# Fitting a nanobody to a charged face of a PadR domain

A surface rich in lysine, arginine and glutamate poses a chemical problem: its charges are comfortable in water, and a binder that covers them must offer something in return. The site here mixed such residues with tyrosines and small nonpolar side chains, across helices, strands and loops. It belonged to a PadR transcription regulator N-terminal domain-containing protein from the Terrabacteria group.

Target sequence: MTNSGEYIRGFTNYIILSILAKFDSYGYEMTKIIESVSEHNIQLTEATLYTALKKLKAEEKIVSYSSKNKKGMNRRYYQITPKGKKELKSFRKDWVMIENTLSSLVGGNFKYSRKN

Starting nanobody sequence: QVQLQESGGGLVQAGGSLRLSCAASGITFSGNIMAWYRQTPGKQRERIAIILDDGYTLYVDSVKGRFTISRDDAKNTMYLQMNSLIPEDTAVYYCNLEVGTEDLGIEFWGRGTQVTVSS

Modelled complex:
Amino acid sequence: MTNSGEYIRGFTNYIILSILAKFDSYGYEMTKIIESVSEHNIQLTEATLYTALKKLKAEEKIVSYSSKNKKGMNRRYYQITPKGKKELKSFRKDWVMIENTLSSLVGGNFKYSRKN
Amino acid sequence: QVQLQESGGGLVQAGGSLRLSCAASGITFSGNIMAWYRQTPGKQRERIAIILDDGYTLYVDSVKGRFTISRDDAKNTMYLQMNSLIPEDTAVYYCNLEVGTEDLGIEFWGRGTQVTVSS
Repeated sequence: MTNSGEYIRGFTNYIILSILAKFDSYGYEMTKIIESVSEHNIQLTEATLYTALKKLKAEEKIVSYSSKNKKGMNRRYYQITPKGKKELKSFRKDWVMIENTLSSLVGGNFKYSRKN
Repeated sequence: QVQLQESGGGLVQAGGSLRLSCAASGITFSGNIMAWYRQTPGKQRERIAIILDDGYTLYVDSVKGRFTISRDDAKNTMYLQMNSLIPEDTAVYYCNLEVGTEDLGIEFWGRGTQVTVSS
């Protein structure tokens, strides 16, 4: 795919918050999770990831700390805050509607009765 | 060696204005995140304004409409324009720089400048 990250660009913040709701993570690991879940069809650049992380952190939806990963390497971990969890929960309430709307419109299975 | 230095603090009458400046050496503002914090005795340091490297800004409600953060990356300087000051704005004001790349979350602090607003 030529620019696979574009397909999820509007959801990058919520994808990050969803990963961090499961466990604290660092930048490289989050890019690998997205690649793995998409069966290597979607790849975010580090630049795109850090653009989202900066804004999430400025908005106090995440915090950061330094810790060692499983291999003993120092990494900057990110952790979701209560504010971030609240935003994620609000988004998830709407997710089924968003998913169905996209499927109908993009899939072309919508019906619309034009008048006048 | 990274150093941040605030200037422009002082004594001002209620309703007045001040402009704070923060200059850096040993690190550039370009690509990094800048913020102003303030602290009154006995309270935790509070972030009151932040500006990202792309110009995106946020303010706490108590200063919205009165304070304006800005940055001039060519001069390696950040500003806080403070208008319509009230006695509750009396605090030590700190410049903060946060690394905007793979080390996001690492911070540097200035020594602070006192702002005193008299009634």

All structures and outcomes came from computational prediction and may not reflect real binding. Numbering runs sequentially along each chain, without an antibody numbering scheme, and replacements always refer to the binder.

At the start, the nanobody's CDR2 loop lay against the target helix carrying Lys54, Lys55, Ala58 and Glu59. In CDR3, Glu98 paired with target Lys57, and Leu104 nestled among target Tyr50, Leu53, Lys54, Lys57 and Tyr78. This design was the first running best.

## Variant 1

Asp53 to Trp, Thr101 to Tyr and Glu102 to Trp together made a far weaker predicted binder, with no reliable placement on the target. Asp53 in CDR2 had formed a salt bridge with target Lys54, while the two CDR3 residues had only grazed target Tyr50 and its surroundings. Losing that charge pair or crowding in three aromatic side chains could have been responsible.

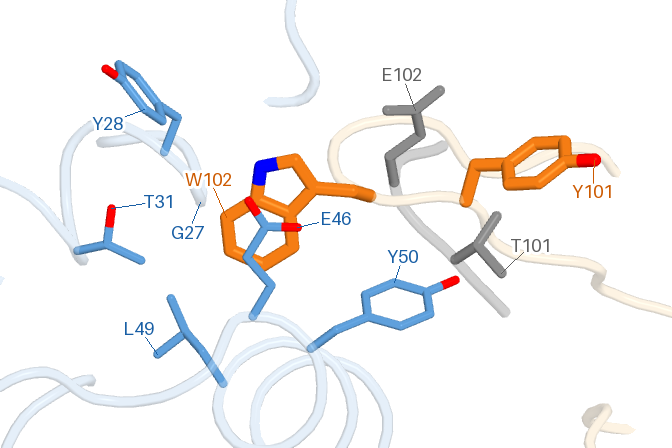
Glu102 to Trp and Thr101 to Tyr near target Tyr28, Glu46 and Tyr50, with old side chains gray, new ones orange and target residues blue. Dashes in these pictures mark polar contacts in a single prediction; the discussion ignores those that don't recur across predictions.

## Variant 2

When Leu58 to Phe, Glu102 to Trp and Asp103 to Asn were applied, predicted binding went up, and the pose shifted. Trp102 lay against target Gly27, Tyr28, Thr31, Glu46, Leu49 and Tyr50, and made a backbone hydrogen bond to target Tyr78. Its broad ring plausibly suited this partly nonpolar patch better than glutamate, which had hardly engaged the target.

In CDR2, Phe58 kept leucine's contacts with target Ala58 and Glu59 and also reached Glu60. Asn103 hydrogen-bonded to target Arg76, backbone to backbone. Credit could not be divided, and all three replacements entered the new running best.

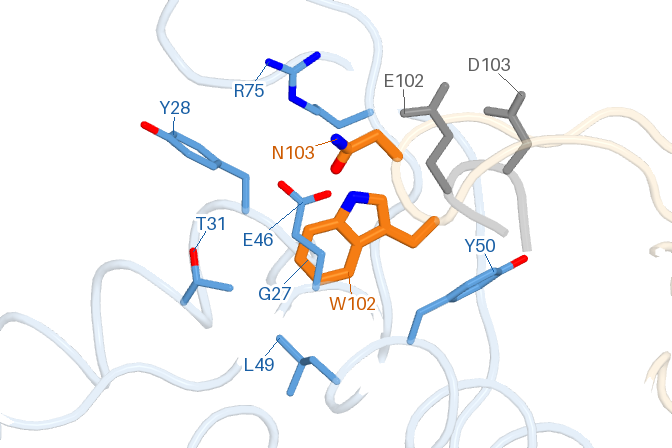
Glu102 to Trp and Asp103 to Asn beside target Tyr28, Tyr50 and Arg75.

## Variant 3

Against the running best, Asp53 to Asn, Asp54 to Thr and Trp102 to Phe sharply lowered predicted affinity and left the pose uncertain. Binder Asp54 had lacked a steady partner, so the likelier costs were neutralizing the charge facing target Lys54 and shrinking the ring against target Tyr28 and Tyr50.

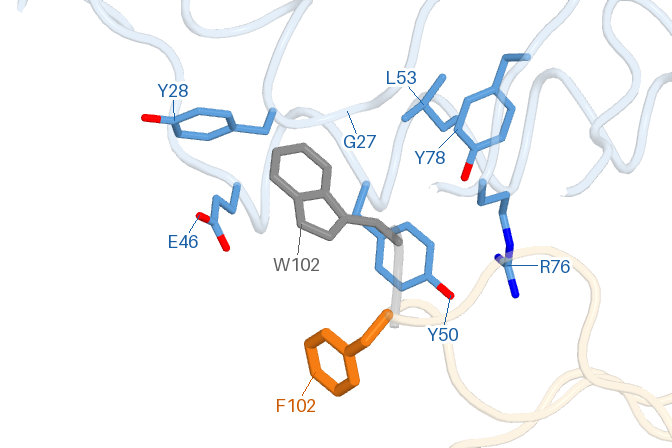
Trp102 to Phe, laid onto the earlier pose, among target Tyr28, Tyr50 and Tyr78.

## Variant 4

With Ile50 to Val, Asp53 to Lys and Leu104 to Phe, modelled binding came out much weaker, without a dependable pose. Ile50 had rested on target Ala58, and Leu104, since the shift, on target Asn74. Placing a positive charge opposite target Lys54 may have turned attraction into repulsion.

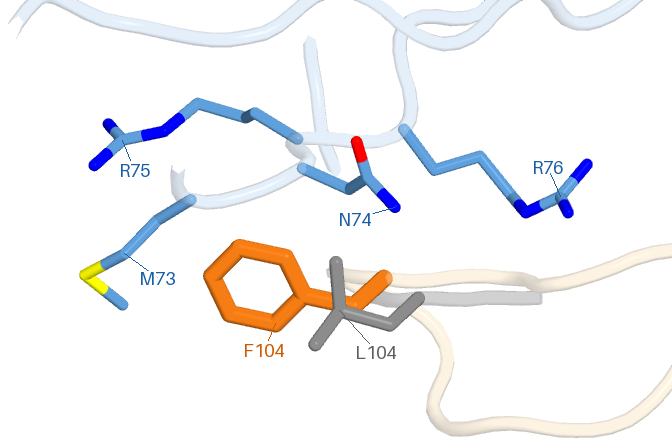
Leu104 to Phe near target Asn74, Arg75 and Arg76.

## Variant 5

Predicted binding after Glu98 to Lys and Trp102 to Arg was greatly reduced, a tentative reading because no clear pose emerged. Glu98 had bridged target Lys57 and Arg76. Both replacements brought positive charge to an already basic area, and the second also removed the tryptophan's packing.

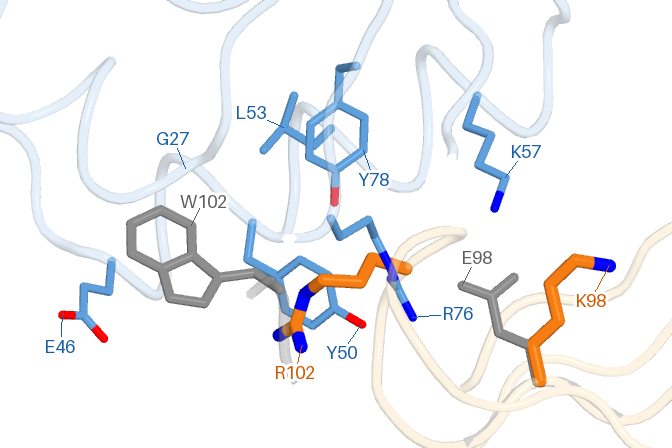
Trp102 to Arg and Glu98 to Lys, laid onto the earlier pose, near target Tyr50, Lys57 and Arg76.

## Variant 6

For Ile33 to Leu with Asp53 to Thr, the computed verdict was a badly impaired binder with no settled position. Both original residues had met target Lys54, Ile33 by packing from CDR1 and Asp53 by charge. Leucine preserved nonpolar character, which made the lost charge the stronger suspect.

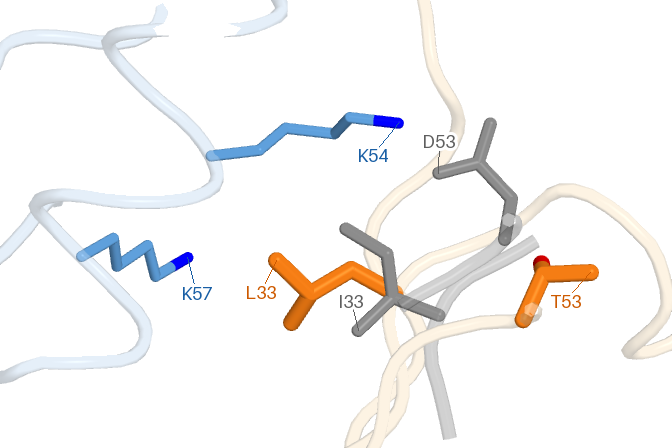
Ile33 to Leu and Asp53 to Thr beside target Lys54 and Lys57.

## Variant 7

The variant carrying Phe58 to Leu, Trp102 to Pro and Asn103 to Gly was predicted to bind far more weakly, and could not be placed reliably. It gave up the rings facing target Glu60 and Tyr50. Proline followed by glycine may also have reshaped the backbone that had bonded to target Arg76 and Tyr78.

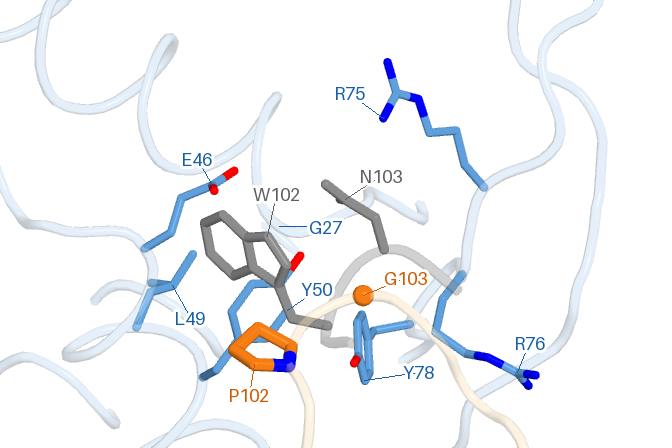
Trp102 to Pro and Asn103 to Gly near target Tyr50, Arg76 and Tyr78.

## Variant 8

Once Ile33 to Asp, Leu52 to Glu and Asn103 to Asp were made, expected binding fell steeply and the pose became doubtful. Ile33 and CDR2's Leu52 had packed on target Lys54, with Leu52 also covering target Ala58. Acids might seem natural partners for lysine, but these positions probably needed to cover its hydrocarbon stem. The effect at binder position 103 could not be separated.

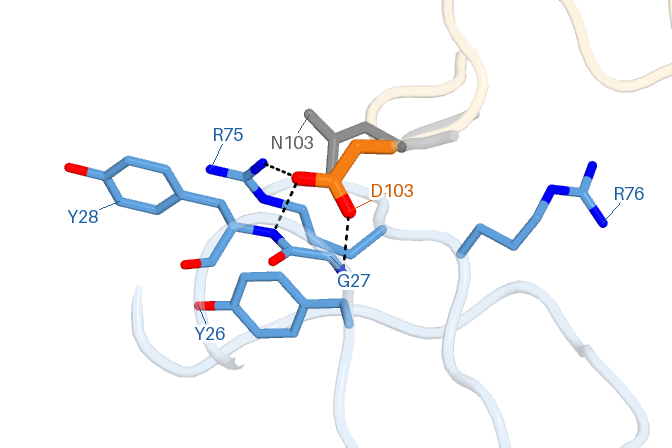
Asn103 to Asp near target Tyr26, Arg75 and Arg76.

## Variant 9

Relative to the running best, Phe58 to Asp, Trp102 to Leu and Asn103 to Tyr cut predicted affinity heavily, leaving no trustworthy pose. Aspartate put a negative charge where phenylalanine had met target Glu59 and Glu60, and leucine offered much less surface to the patch around target Tyr50. Either could have hurt, as could the added bulk near target Arg76.

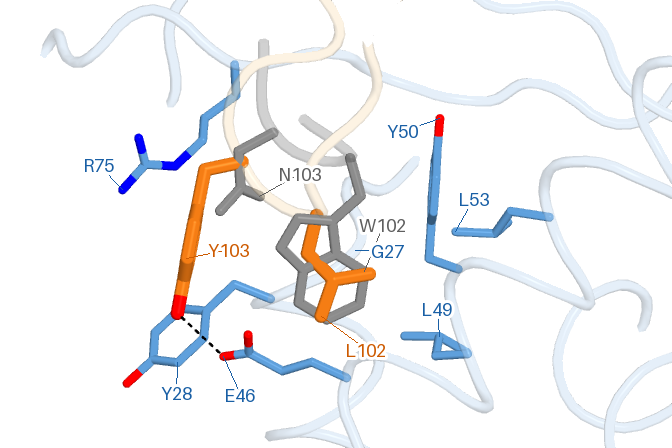
Trp102 to Leu and Asn103 to Tyr near target Tyr28, Tyr50 and Arg75.

## Variant 10

With Phe58 to Met and Gly100 to Thr, predicted binding came out weaker than for the running best. Methionine retained target Ala58 and Glu59 but lost Glu60, while Thr100, like glycine, only brushed target Tyr50. Neighboring CDR3 residues gained backbone hydrogen bonds to target Tyr50 and Arg76, apparently without compensating.

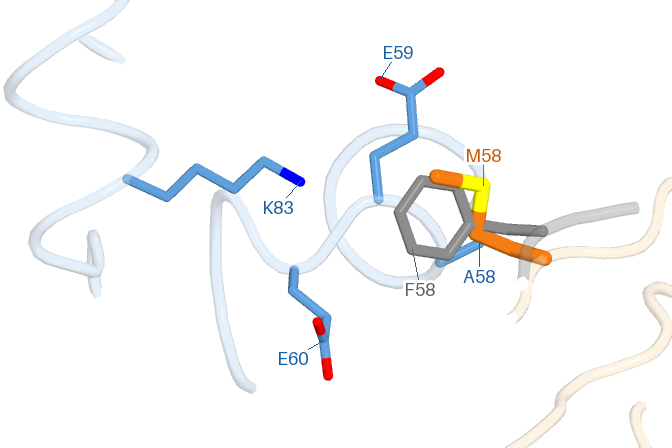
Phe58 to Met beside target Ala58, Glu59 and Glu60.

## Variant 11

After Leu52 to Thr, Asp53 to Ser and Gly100 to Ile, modelled binding looked greatly reduced, though the pose was unresolved. The small polar CDR2 side chains probably offered less packing on target Lys54 and Ala58, and neither could supply the salt bridge. Gly100 had had little contact to lose.

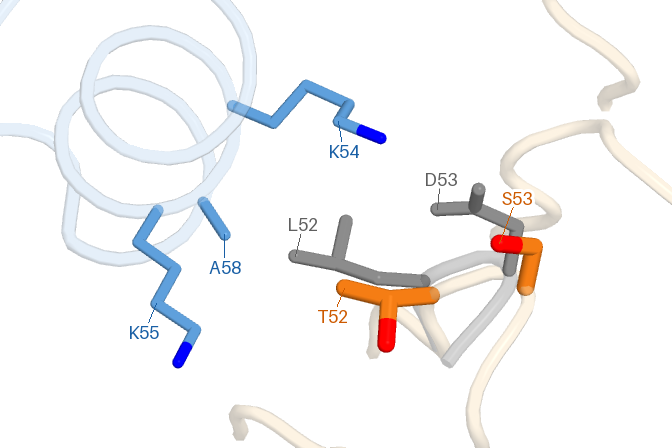
Leu52 to Thr and Asp53 to Ser, laid onto the earlier pose, beside target Lys54, Lys55 and Ala58.

## Variant 12

For Asn103 to Asp with Leu104 to Val, the computed verdict was an improved binder. Asp103 kept the backbone bond to target Arg76 and added a salt bridge with target Arg75. Val104 gave up leucine's contact with target Asn74 and only skimmed Arg76, while binder Thr101 gained a backbone hydrogen bond to that arginine. The new charge pair was a plausible contributor, although untested alone. Both replacements were carried forward as the running best.

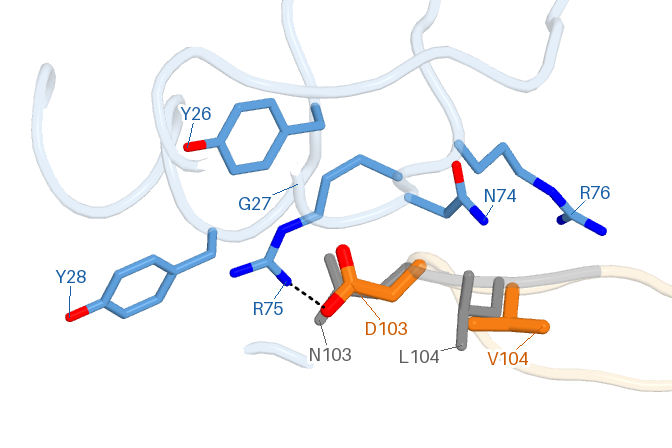
Asn103 to Asp and Leu104 to Val near target Asn74, Arg75 and Arg76.

## Variant 13

Built from this running best, the Leu52 to Val, Glu98 to Asp and Trp102 to Glu variant was a far weaker predicted binder, with no secure pose. Shorter side chains may have struggled to reach target Ala58 from position 52 and target Lys57 from position 98, while the tryptophan's broad contact disappeared.

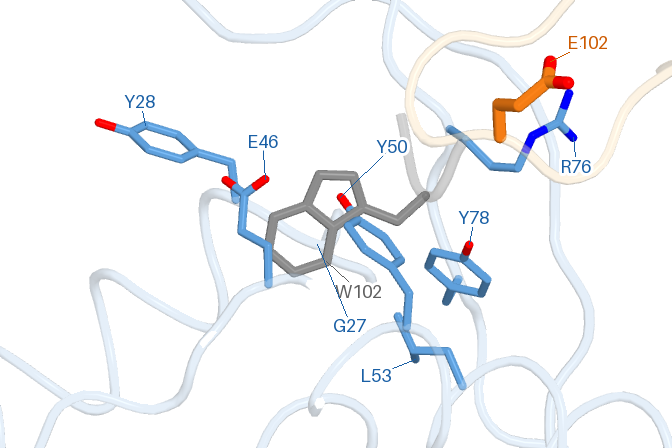
Trp102 to Glu among target Tyr28, Glu46 and Tyr50.

## Variant 14

When Ile50 to Thr, Gly100 to Ser and Ile106 to Val were applied, predicted binding went down. Thr50 still touched target Ala58, and the CDR3 replacements stayed peripheral. However, binder Leu52 and framework Arg47 lost their contacts with that alanine, Arg47 bonding instead to the backbone of target Lys57. Thinner nonpolar cover over the alanine may have outweighed new CDR3 backbone bonds.

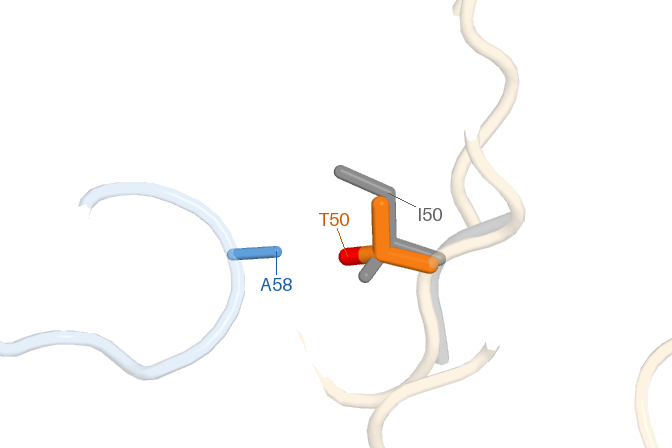
Ile50 to Thr beside target Ala58.

## Variant 15

Measured against the running best, Thr101 to Ser and Trp102 to Glu lowered predicted affinity drastically. Glu102 touched target Tyr50 and hydrogen-bonded to Tyr78, but lost target Gly27, Tyr28, Thr31, Glu46 and Leu49. Ser101 lacked threonine's backbone bond to target Arg76. A polar contact seemed a poor substitute for extensive packing.

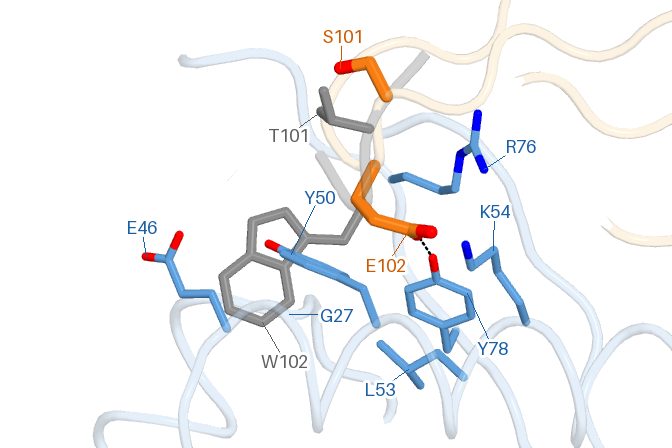
Trp102 to Glu and Thr101 to Ser near target Tyr50, Arg76 and Tyr78.

## Variant 16

With Asp54 to Glu, Tyr56 to Phe and Glu98 to Asp, modelled binding came out weaker. Binder Asp54 had by now paired with target Lys55, and glutamate lost that bridge. Phe56 still packed on the helix but lacked the hydroxyl for bonding to target Glu59. Asp98 held target Arg76 but lost Lys57. Even these conservative changes shed polar contacts, suggesting that reach mattered alongside charge.

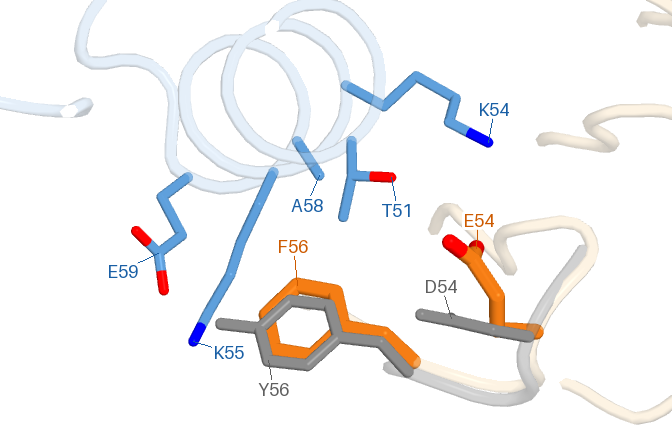
Tyr56 to Phe and Asp54 to Glu beside target Lys54, Lys55 and Glu59.

## Variant 17

Predicted binding after Phe58 to Leu, Trp102 to Gln and Asp103 to Gly appeared far lower, with the pose in doubt. The variant removed both introduced rings and the charge facing target Arg75, so several losses probably compounded.

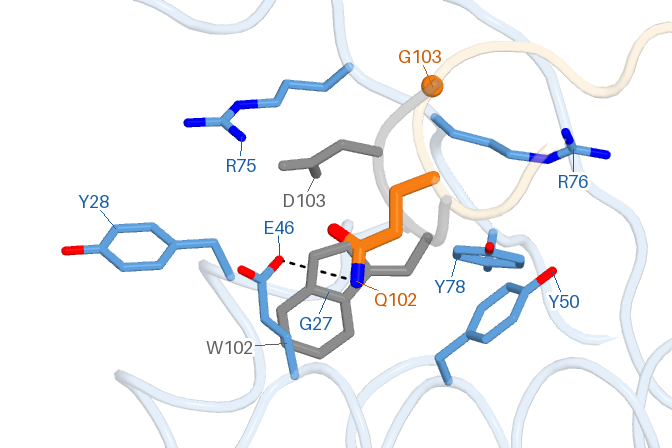
Trp102 to Gln and Asp103 to Gly near target Tyr50, Arg75 and Arg76.

## Variant 18

For Asp54 to Asn, Trp102 to Lys and Asp103 to Gly, the computed verdict was a severely impaired binder. Lys102 packed only on target Tyr50. The salt bridges to target Lys55 and Arg75 vanished, as did binder Glu98's bridge to target Arg76. Gly103 kept a backbone bond to Arg76, which seemingly could not offset those losses.

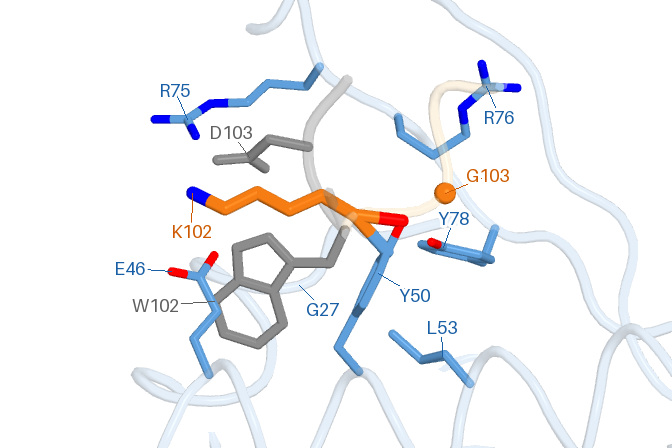
Trp102 to Lys and Asp103 to Gly near target Tyr50, Arg75 and Arg76.

## What this target wants

Variant 12 was the overall best, with a confidently modelled interface and much stronger predicted binding than the start. Its net replacements were Leu58 to Phe, Glu102 to Trp and Leu104 to Val, position 103 having returned to aspartate.

Final nanobody sequence: QVQLQESGGGLVQAGGSLRLSCAASGITFSGNIMAWYRQTPGKQRERIAIILDDGYTFYVDSVKGRFTISRDDAKNTMYLQMNSLIPEDTAVYYCNLEVGTWDVGIEFWGRGTQVTVSS

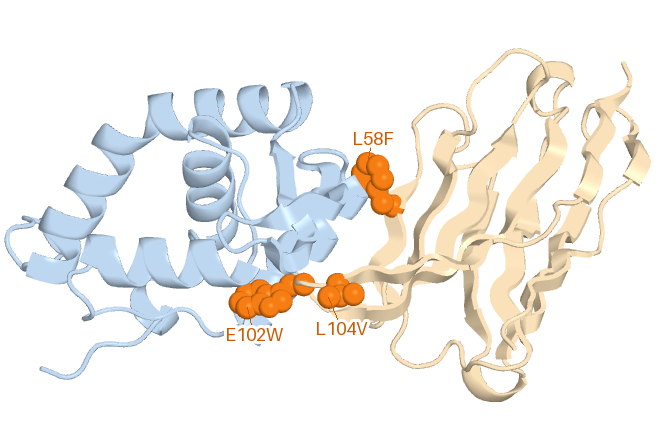
The final complex, with the target pale blue, the binder pale orange and side chains differing from the start as orange spheres.

The predictions favored tryptophan at binder position 102, spread over the patch around target Tyr28, Leu49 and Tyr50. Every variant that removed it fared far worse, as did every variant replacing binder Asp53, although none changed either alone.

They also favored precisely placed acids: binder Asp53, Asp54, Glu98 and Asp103, facing target Lys54, Lys55, Lys57 with Arg76, and Arg75, respectively. Binder Ile33, Ile50, Leu52 and Phe58 supplied nonpolar cover along the helix, while Tyr56 combined packing with a hydrogen bond to target Glu59. Binder Arg47 bonded to the backbone of target Ala58, and CDR3 made backbone bonds to the target's strand at Arg76 and Tyr78.

The predictions argued against shrinking the aromatic rings, making the packing residues polar, and neutralizing, reversing or resizing the acids that met the target's lysines and arginines.